# Editing a nanobody against a beta-lactamase

The target is the beta-lactamase of *Campylobacter mucosalis*.

Target sequence: MRKFLFFAIFVSAFGFDIDDLDKGMDALRKEDYKTAFEIFHIGCEADDALACEELGMMYVNNEVPSELDAREQKAKIGLEYFLKSCEKLEYMNACDDIVSLKGEFMPLFGAEIFNRASKKYDELLTEFKSDTNTSE

Starting nanobody, numbered sequentially along the chain: EVQLAESGGGLVEPGGSLRLSCAASGRTSGIVAMGWGRQAPGKQRELVATIFRNGTTDYVDSVKGRFTISRDNAKNTVYLQMNSLKPEDTAVYYCNAVVFRTPYDVVTSWGQGTQVTVSS

Computed backbone of the complex, before any changes:
Amino acid sequence: MRKFLFFAIFVSAFGFDIDDLDKGMDALRKEDYKTAFEIFHIGCEADDALACEELGMMYVNNEVPSELDAREQKAKIGLEYFLKSCEKLEYMNACDDIVSLKGEFMPLFGAEIFNRASKKYDELLTEFKSDTNTSE
Amino acid sequence: EVQLAESGGGLVEPGGSLRLSCAASGRTSGIVAMGWGRQAPGKQRELVATIFRNGTTDYVDSVKGRFTISRDNAKNTVYLQMNSLKPEDTAVYYCNAVVFRTPYDVVTSWGQGTQVTVSS
Repeated sequence: MRKFLFFAIFVSAFGFDIDDLDKGMDALRKEDYKTAFEIFHIGCEADDALACEELGMMYVNNEVPSELDAREQKAKIGLEYFLKSCEKLEYMNACDDIVSLKGEFMPLFGAEIFNRASKKYDELLTEFKSDTNTSE
Repeated sequence: EVQLAESGGGLVEPGGSLRLSCAASGRTSGIVAMGWGRQAPGKQRELVATIFRNGTTDYVDSVKGRFTISRDNAKNTVYLQMNSLKPEDTAVYYCNAVVFRTPYDVVTSWGQGTQVTVSS
């Protein structure tokens, strides 16, 4: 693990923050999917793992305006955003989101992706517990 | 951002049982874990039970085998089944949720608390 990656990530996070994420969540709640998509797409391009997760969720929930109506194509695109969030950006909730797709999408995606996501979640959870194991 | 609503506390005799419930609302997609803490008068708050998104659980040693945490993911509700209650279990029980605020940082939200009294 290299410390320099953490410092670079902190610098890039200044361009998309929790206030921006909250605006996207507000748009979703109002079913303003165009606005939500634009916000989360900008956030995911800026390597915000929470924005990537939300964008993936919009694809899976069929909440993205798209010329492609096929459920399978939207699910494939959603998986790619979840994989960025889970594997590249190491956000453990996105790894669990992939695992949760197993029931509906096993035939389309095969078992390997779900096993890999489950393993990544467990690794990240172990690190999370180690980092946050303090008295409260 | 995340609101927690607890219920199920009360007065019970030693050896009795209670079931606590906690419903989460708001930005629940960011939740890492939900659980329970407790605080007896004059003592520090202690974590009691935690359940993570993958269903794994952690307990403080003093409640292992007696308390069980579980979750209904469809409703974002966690439960604490408390069996074989002892006077030492008397405390205010607080639901909590650990929530990602940013990709690098979490915050813990706490409920208002529900009193559990084991009297003898």

Every structure here, and every gain, loss or neutral effect, is a computational estimate rather than a measurement.

## Step 1: Y104→H

Y104→H, in the binder's CDR3, is predicted to be beneficial. Neither side chain makes a lasting contact with the target. Elsewhere, binder P103 gains contact with target Y91, while binder N54 loses its hydrogen bond to target D122. These changes do not clearly explain the gain. The variant becomes the incumbent, the design on which further edits are made.

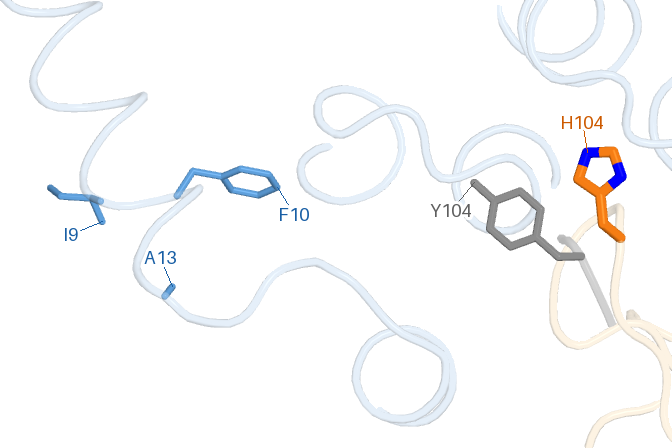
Y104→H, with the old side chain in gray, the new one in orange, and target I9, F10 and A13 in blue. Here and below, any dashes link polar atoms that lie close in one sampled model; the description keeps to bonds found in a majority of the models.

## Step 2: R27→T + V98→A

R27→T + V98→A ranks about level with the incumbent. In CDR1, threonine gives up arginine's contact with target I18 and its salt bridge to target D22. In CDR3, A98 settles against target F128, which valine only grazed. Losses and gains may cancel, and neither edit is kept.

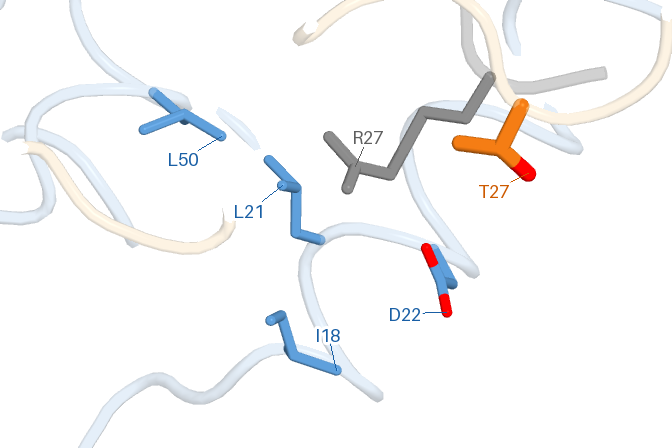
R27→T with target I18, L21, D22 and L50.

## Step 3: V32→A + H104→D

V32→A + H104→D is predicted to improve binding. In CDR1, valine touched target M92 and F128, whereas alanine keeps only F128. Position 104 still has no stable partner. In CDR2, R53 gains packing and a backbone hydrogen bond with target Y121, and N54 recovers its bond to target D122. A smaller residue 32 may let CDR2 seat more closely, though the edits cannot be separated. Both are carried forward.

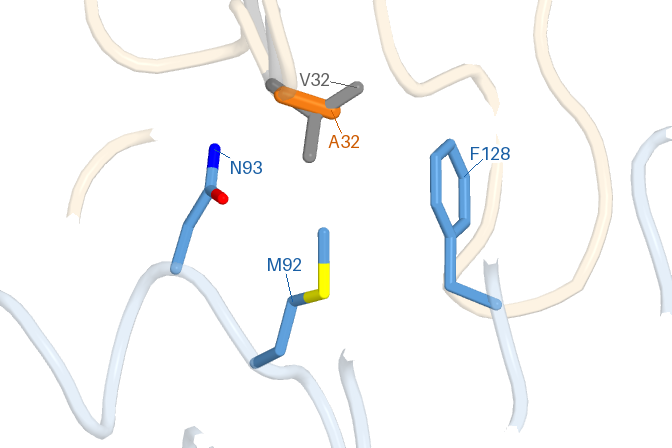
V32→A with target M92, N93 and F128.

## Step 4: R27→G + F100→L

With R27→G + F100→L, the design ranks far worse. Glycine removes the side chain that, in this incumbent, lies against target L21 and M25. In CDR3, leucine retains target Y91, M92 and F128 and adds a backbone hydrogen bond to Y91, but loses phenylalanine's contact with target N93. Binder S29 also loses its hydrogen bonds to target E54 and N93. A looser CDR1, poorer filling at position 100, or both could be responsible.

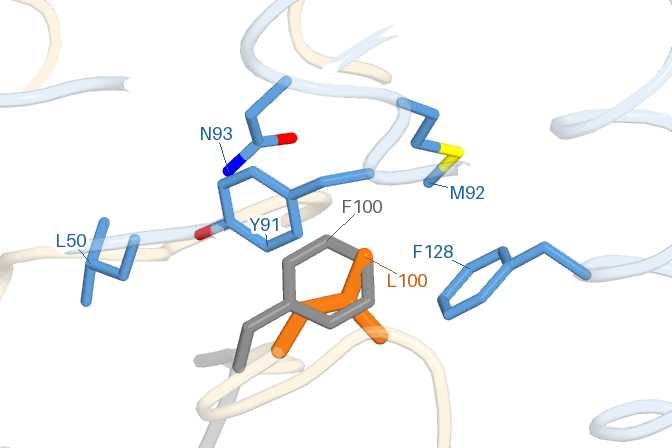
F100→L with target L50, Y91, M92, N93 and F128.

## Step 5: A32→L + T56→V

A32→L + T56→V is predicted to be deleterious. Leucine touches target F128 as alanine did, while valine in CDR2 loses threonine's faint contact with target L125 and K129. The links from CDR2 to target Y121 and D122 gained in step 3 disappear, which fits the idea that bulk at position 32 displaces that loop.

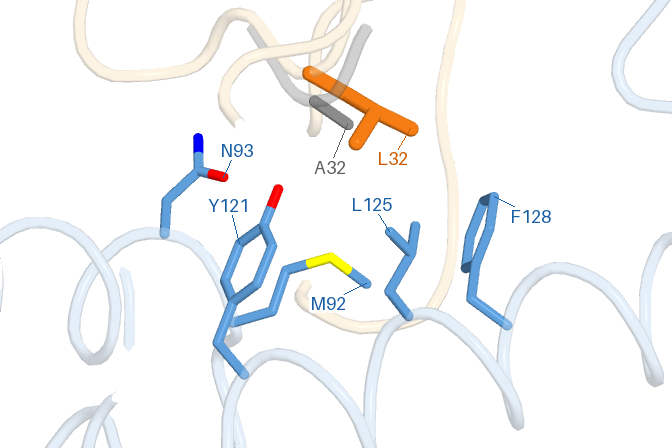
A32→L with target M92, N93, Y121, L125 and F128.

## Step 6: T56→I + D58→E

The CDR2 pair T56→I + D58→E is inferior by the score. Isoleucine, like threonine, only skims target L125 and K129, and glutamate preserves aspartate's salt bridge to K129. Nearby, binder F52 loses contact with target F128. That may be the cost, but this step alone cannot assign it to either edit.

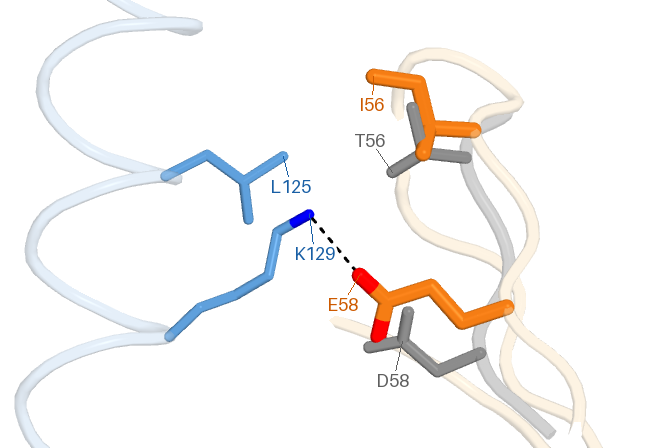
T56→I + D58→E with target L125 and K129.

## Step 7: R53→Y + T102→G

R53→Y + T102→G is predicted to be neutral. Tyrosine still lies against target N93 and D96, exchanging the D96 salt bridge for a hydrogen bond to target D97. Glycine in CDR3 drops a marginal contact with target L50. The binder shifts: its S29 loses both hydrogen bonds, while its R27 gains salt bridges to target D19 and D22. These trades appear to balance, and the incumbent stays.

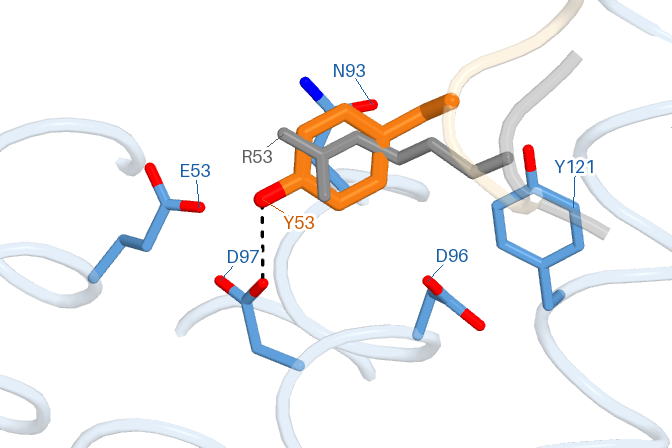
R53→Y with target E53, N93, D96, D97 and Y121.

## Step 8: F52→N + T102→S

The F52→N + T102→S variant is predicted to bind worse. Phenylalanine spans target L125, F128 and K129 along a helix, but the small, polar asparagine reaches only L125. The salt bridge from binder D58 to target K129 also goes. Serine brushes target L50 much as threonine did, so the missing ring is the likelier cause.

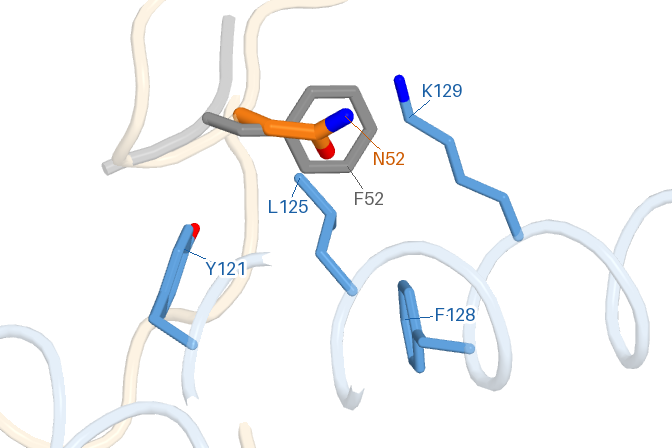
F52→N with target Y121, L125, F128 and K129.

## Step 9: G30→I + F52→E

G30→I + F52→E ranks far worse. The complex cannot be modelled reliably, so the new contacts are unknown. Glutamate would put a charge on the largely nonpolar patch that phenylalanine covered, and isoleucine could crowd CDR1 where glycine lay close to target Y91 and N93. Both explanations are conjecture.

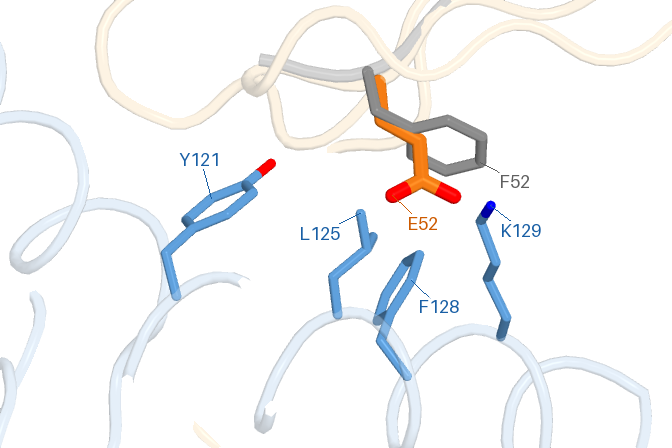
F52→E laid onto the incumbent's pose, with target Y121, L125, F128 and K129.

## Step 10: F52→L + N54→R

F52→L + N54→R is predicted to impair binding. Leucine is hydrophobic, yet like asparagine it holds only target L125, and binder D58 again loses its salt bridge. Arginine stays against target Y121 and replaces the hydrogen bond to target D122 with a salt bridge to target D96, while binder R53 loses its hold on Y121. Either edit could hurt, but position 52 seems to need a ring's reach.

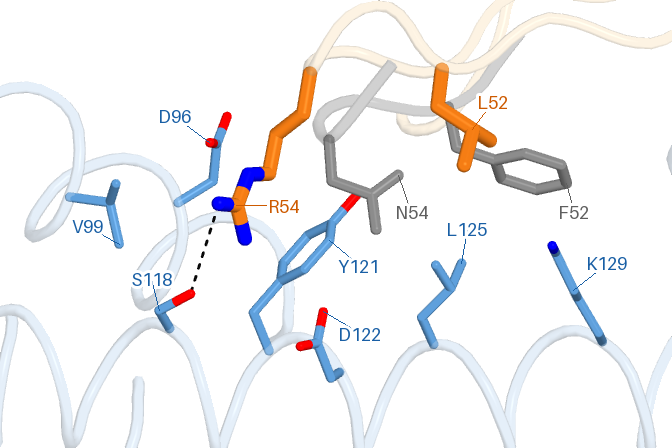
F52→L + N54→R with target D96, Y121, D122, L125 and K129.

## Step 11: F100→K

On its own, F100→K is predicted to be strongly deleterious. Lysine keeps target F128 and forms a salt bridge to target D131, but abandons target Y91, M92 and N93. Binder P103 also leaves target A49 and L50. Even on this acidic target, a new charge pair appears to be a poor substitute for a well-seated ring.

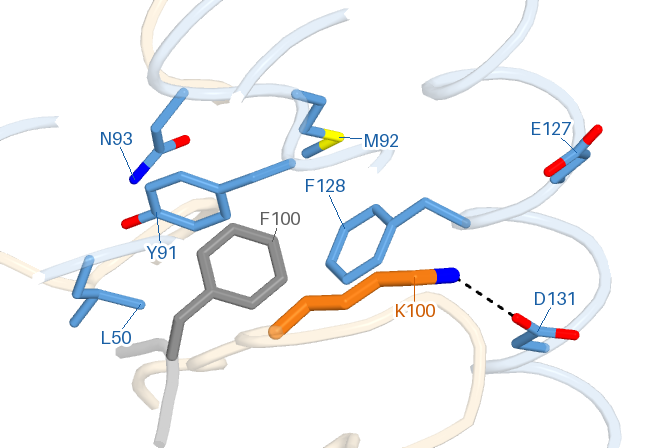
F100→K with target Y91, M92, N93, F128 and D131.

## Step 12: D58→E

D58→E alone ranks about the same as the incumbent and is not kept. Either acid pairs with target K129, and binder P103 loses target A49 at no evident cost. The decline in step 6 therefore probably comes from T56→I, or from the combination.

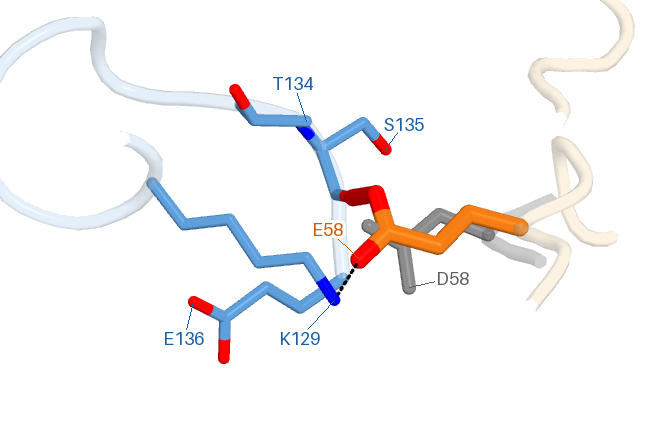
D58→E with target K129, T134, S135 and E136.

## Step 13: R101→N

Predicted binding is essentially unchanged by R101→N. Both CDR3 side chains make only glancing contact with target I18 and L50, so there seems little to lose or gain. The incumbent retains arginine.

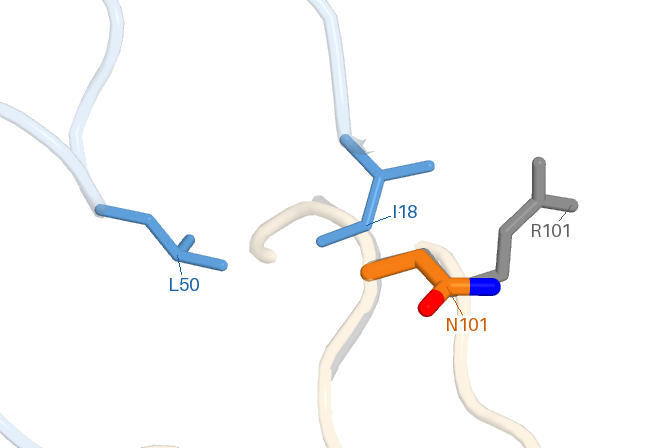
R101→N with target I18 and L50.

## Step 14: A32→F + T56→I

A32→F + T56→I is far inferior by the score. Phenylalanine adds target M92 and L125 to alanine's contact with F128, while isoleucine finds no stable partner. However, binder F52 loses target F128, and binder R53 loses its packing with target D96 and its backbone bond to target Y121. The new ring may win its contacts at CDR2's expense, although T56→I is already suspect.

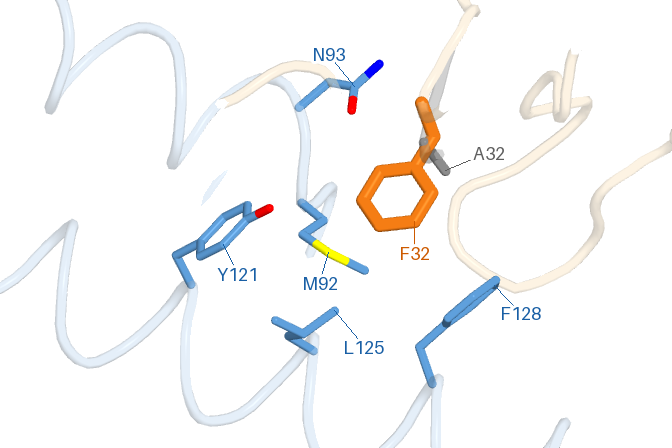
A32→F with target M92, N93, Y121, L125 and F128.

## Step 15: F100→W

F100→W ranks worse. Tryptophan retains target Y91 and F128 but loses M92 and N93, and the neighboring CDR3 contacts rearrange. Being aromatic is apparently not enough: the larger ring probably cannot sit where phenylalanine does.

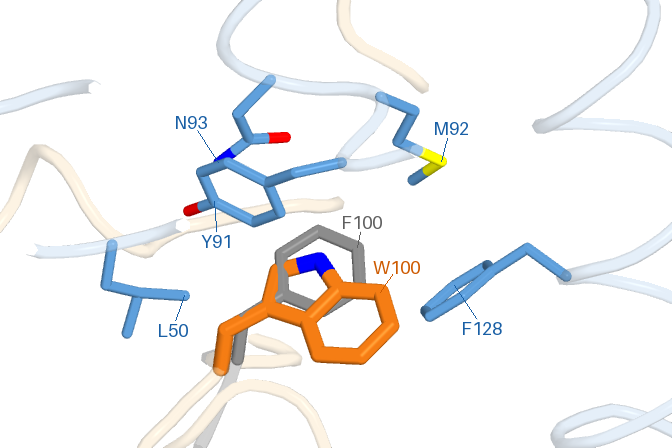
F100→W with target L50, Y91, M92, N93 and F128.

## Step 16: R53→W

The predicted effect of R53→W is neutral. Tryptophan covers target N93, D96 and Y121 as arginine did, with hydrogen bonds to target D97 and the N93 backbone in place of the salt bridge. As in step 7, binder S29 loses its bonds while binder R27 pairs with target D22. Position 53 seems to accept various large hydrogen-bond donors. The edit is not kept.

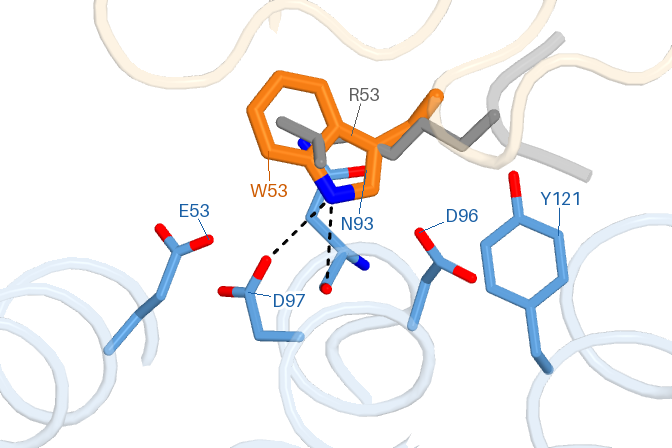
R53→W with target E53, N93, D96, D97 and Y121.

## Step 17: S29→D + I31→L

In CDR1, S29→D + I31→L is predicted to be deleterious. Leucine preserves isoleucine's backbone hydrogen bond to target N93. Aspartate loses serine's bonds to target E54 and N93, resting instead on target M25 near the like-charged D22. Binder N54 also loses its bond to target D122. Since losing serine's bonds was tolerated in steps 7 and 16, charge repulsion may contribute here.

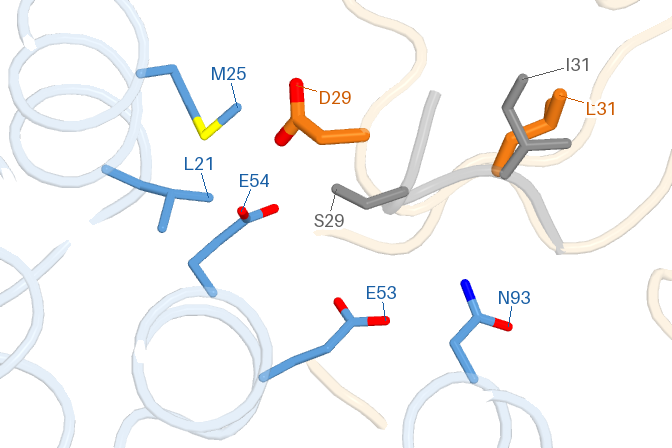
S29→D + I31→L with target L21, M25, E53, E54 and N93.

## Step 18: A33→S + P103→L

The A33→S + P103→L variant is predicted to bind better. Position 33 in CDR1 makes no consistent target contact before or after. In CDR3, proline touched target A49, L50 and Y91, whereas leucine keeps only Y91. The contacts do not explain the gain, and neither edit can be credited alone. Both are kept.

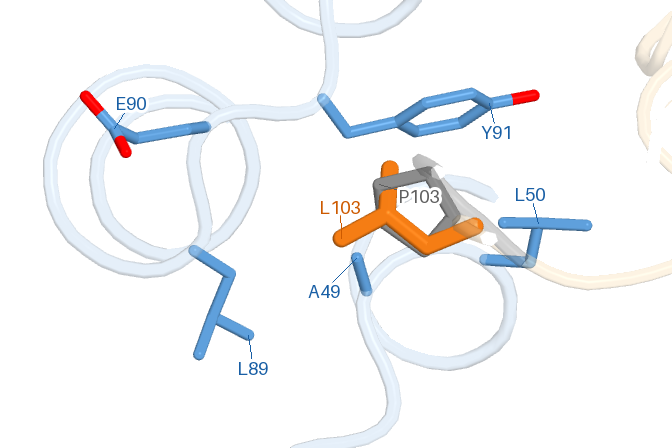
P103→L with target A49, L50, L89, E90 and Y91.

## The final design and what the target favors

The best design comes from step 18 and carries V32→A + A33→S + P103→L + Y104→D. It ranks far better than the start, and its interface is modelled with confidence.

Final sequence: EVQLAESGGGLVEPGGSLRLSCAASGRTSGIASMGWGRQAPGKQRELVATIFRNGTTDYVDSVKGRFTISRDNAKNTVYLQMNSLKPEDTAVYYCNAVVFRTLDDVVTSWGQGTQVTVSS

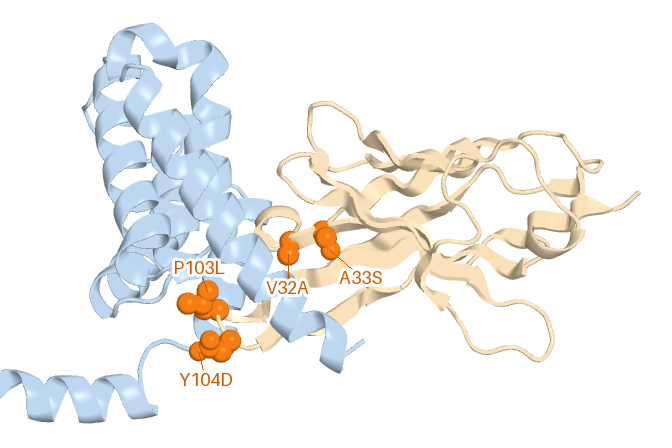
The final complex, with the target in pale blue, the binder in pale orange, and side chains that differ from the start as orange spheres.

The predictions favor an interface built on two binder phenylalanines. F100 fits against target Y91, M92, N93 and F128, and single edits support it directly. F52 covers target L125, F128 and K129, though its evidence comes from paired edits. A small residue at binder position 32 appears to leave room for CDR2.

Around this core, they favor polar partners: binder S29 for target E54 and N93, binder N54 for target D122, and either acid at binder position 58 for target K129. Binder position 53 suits a large hydrogen-bond donor facing target D96 and D97.

They argue against lysine or tryptophan at binder position 100 and, less directly, against removing the ring at 52, adding bulk at 32, or placing an acid at 29 or a hydrophobic residue at 56. The predicted gains come with edits that leave the aromatic core intact and change the residues around it.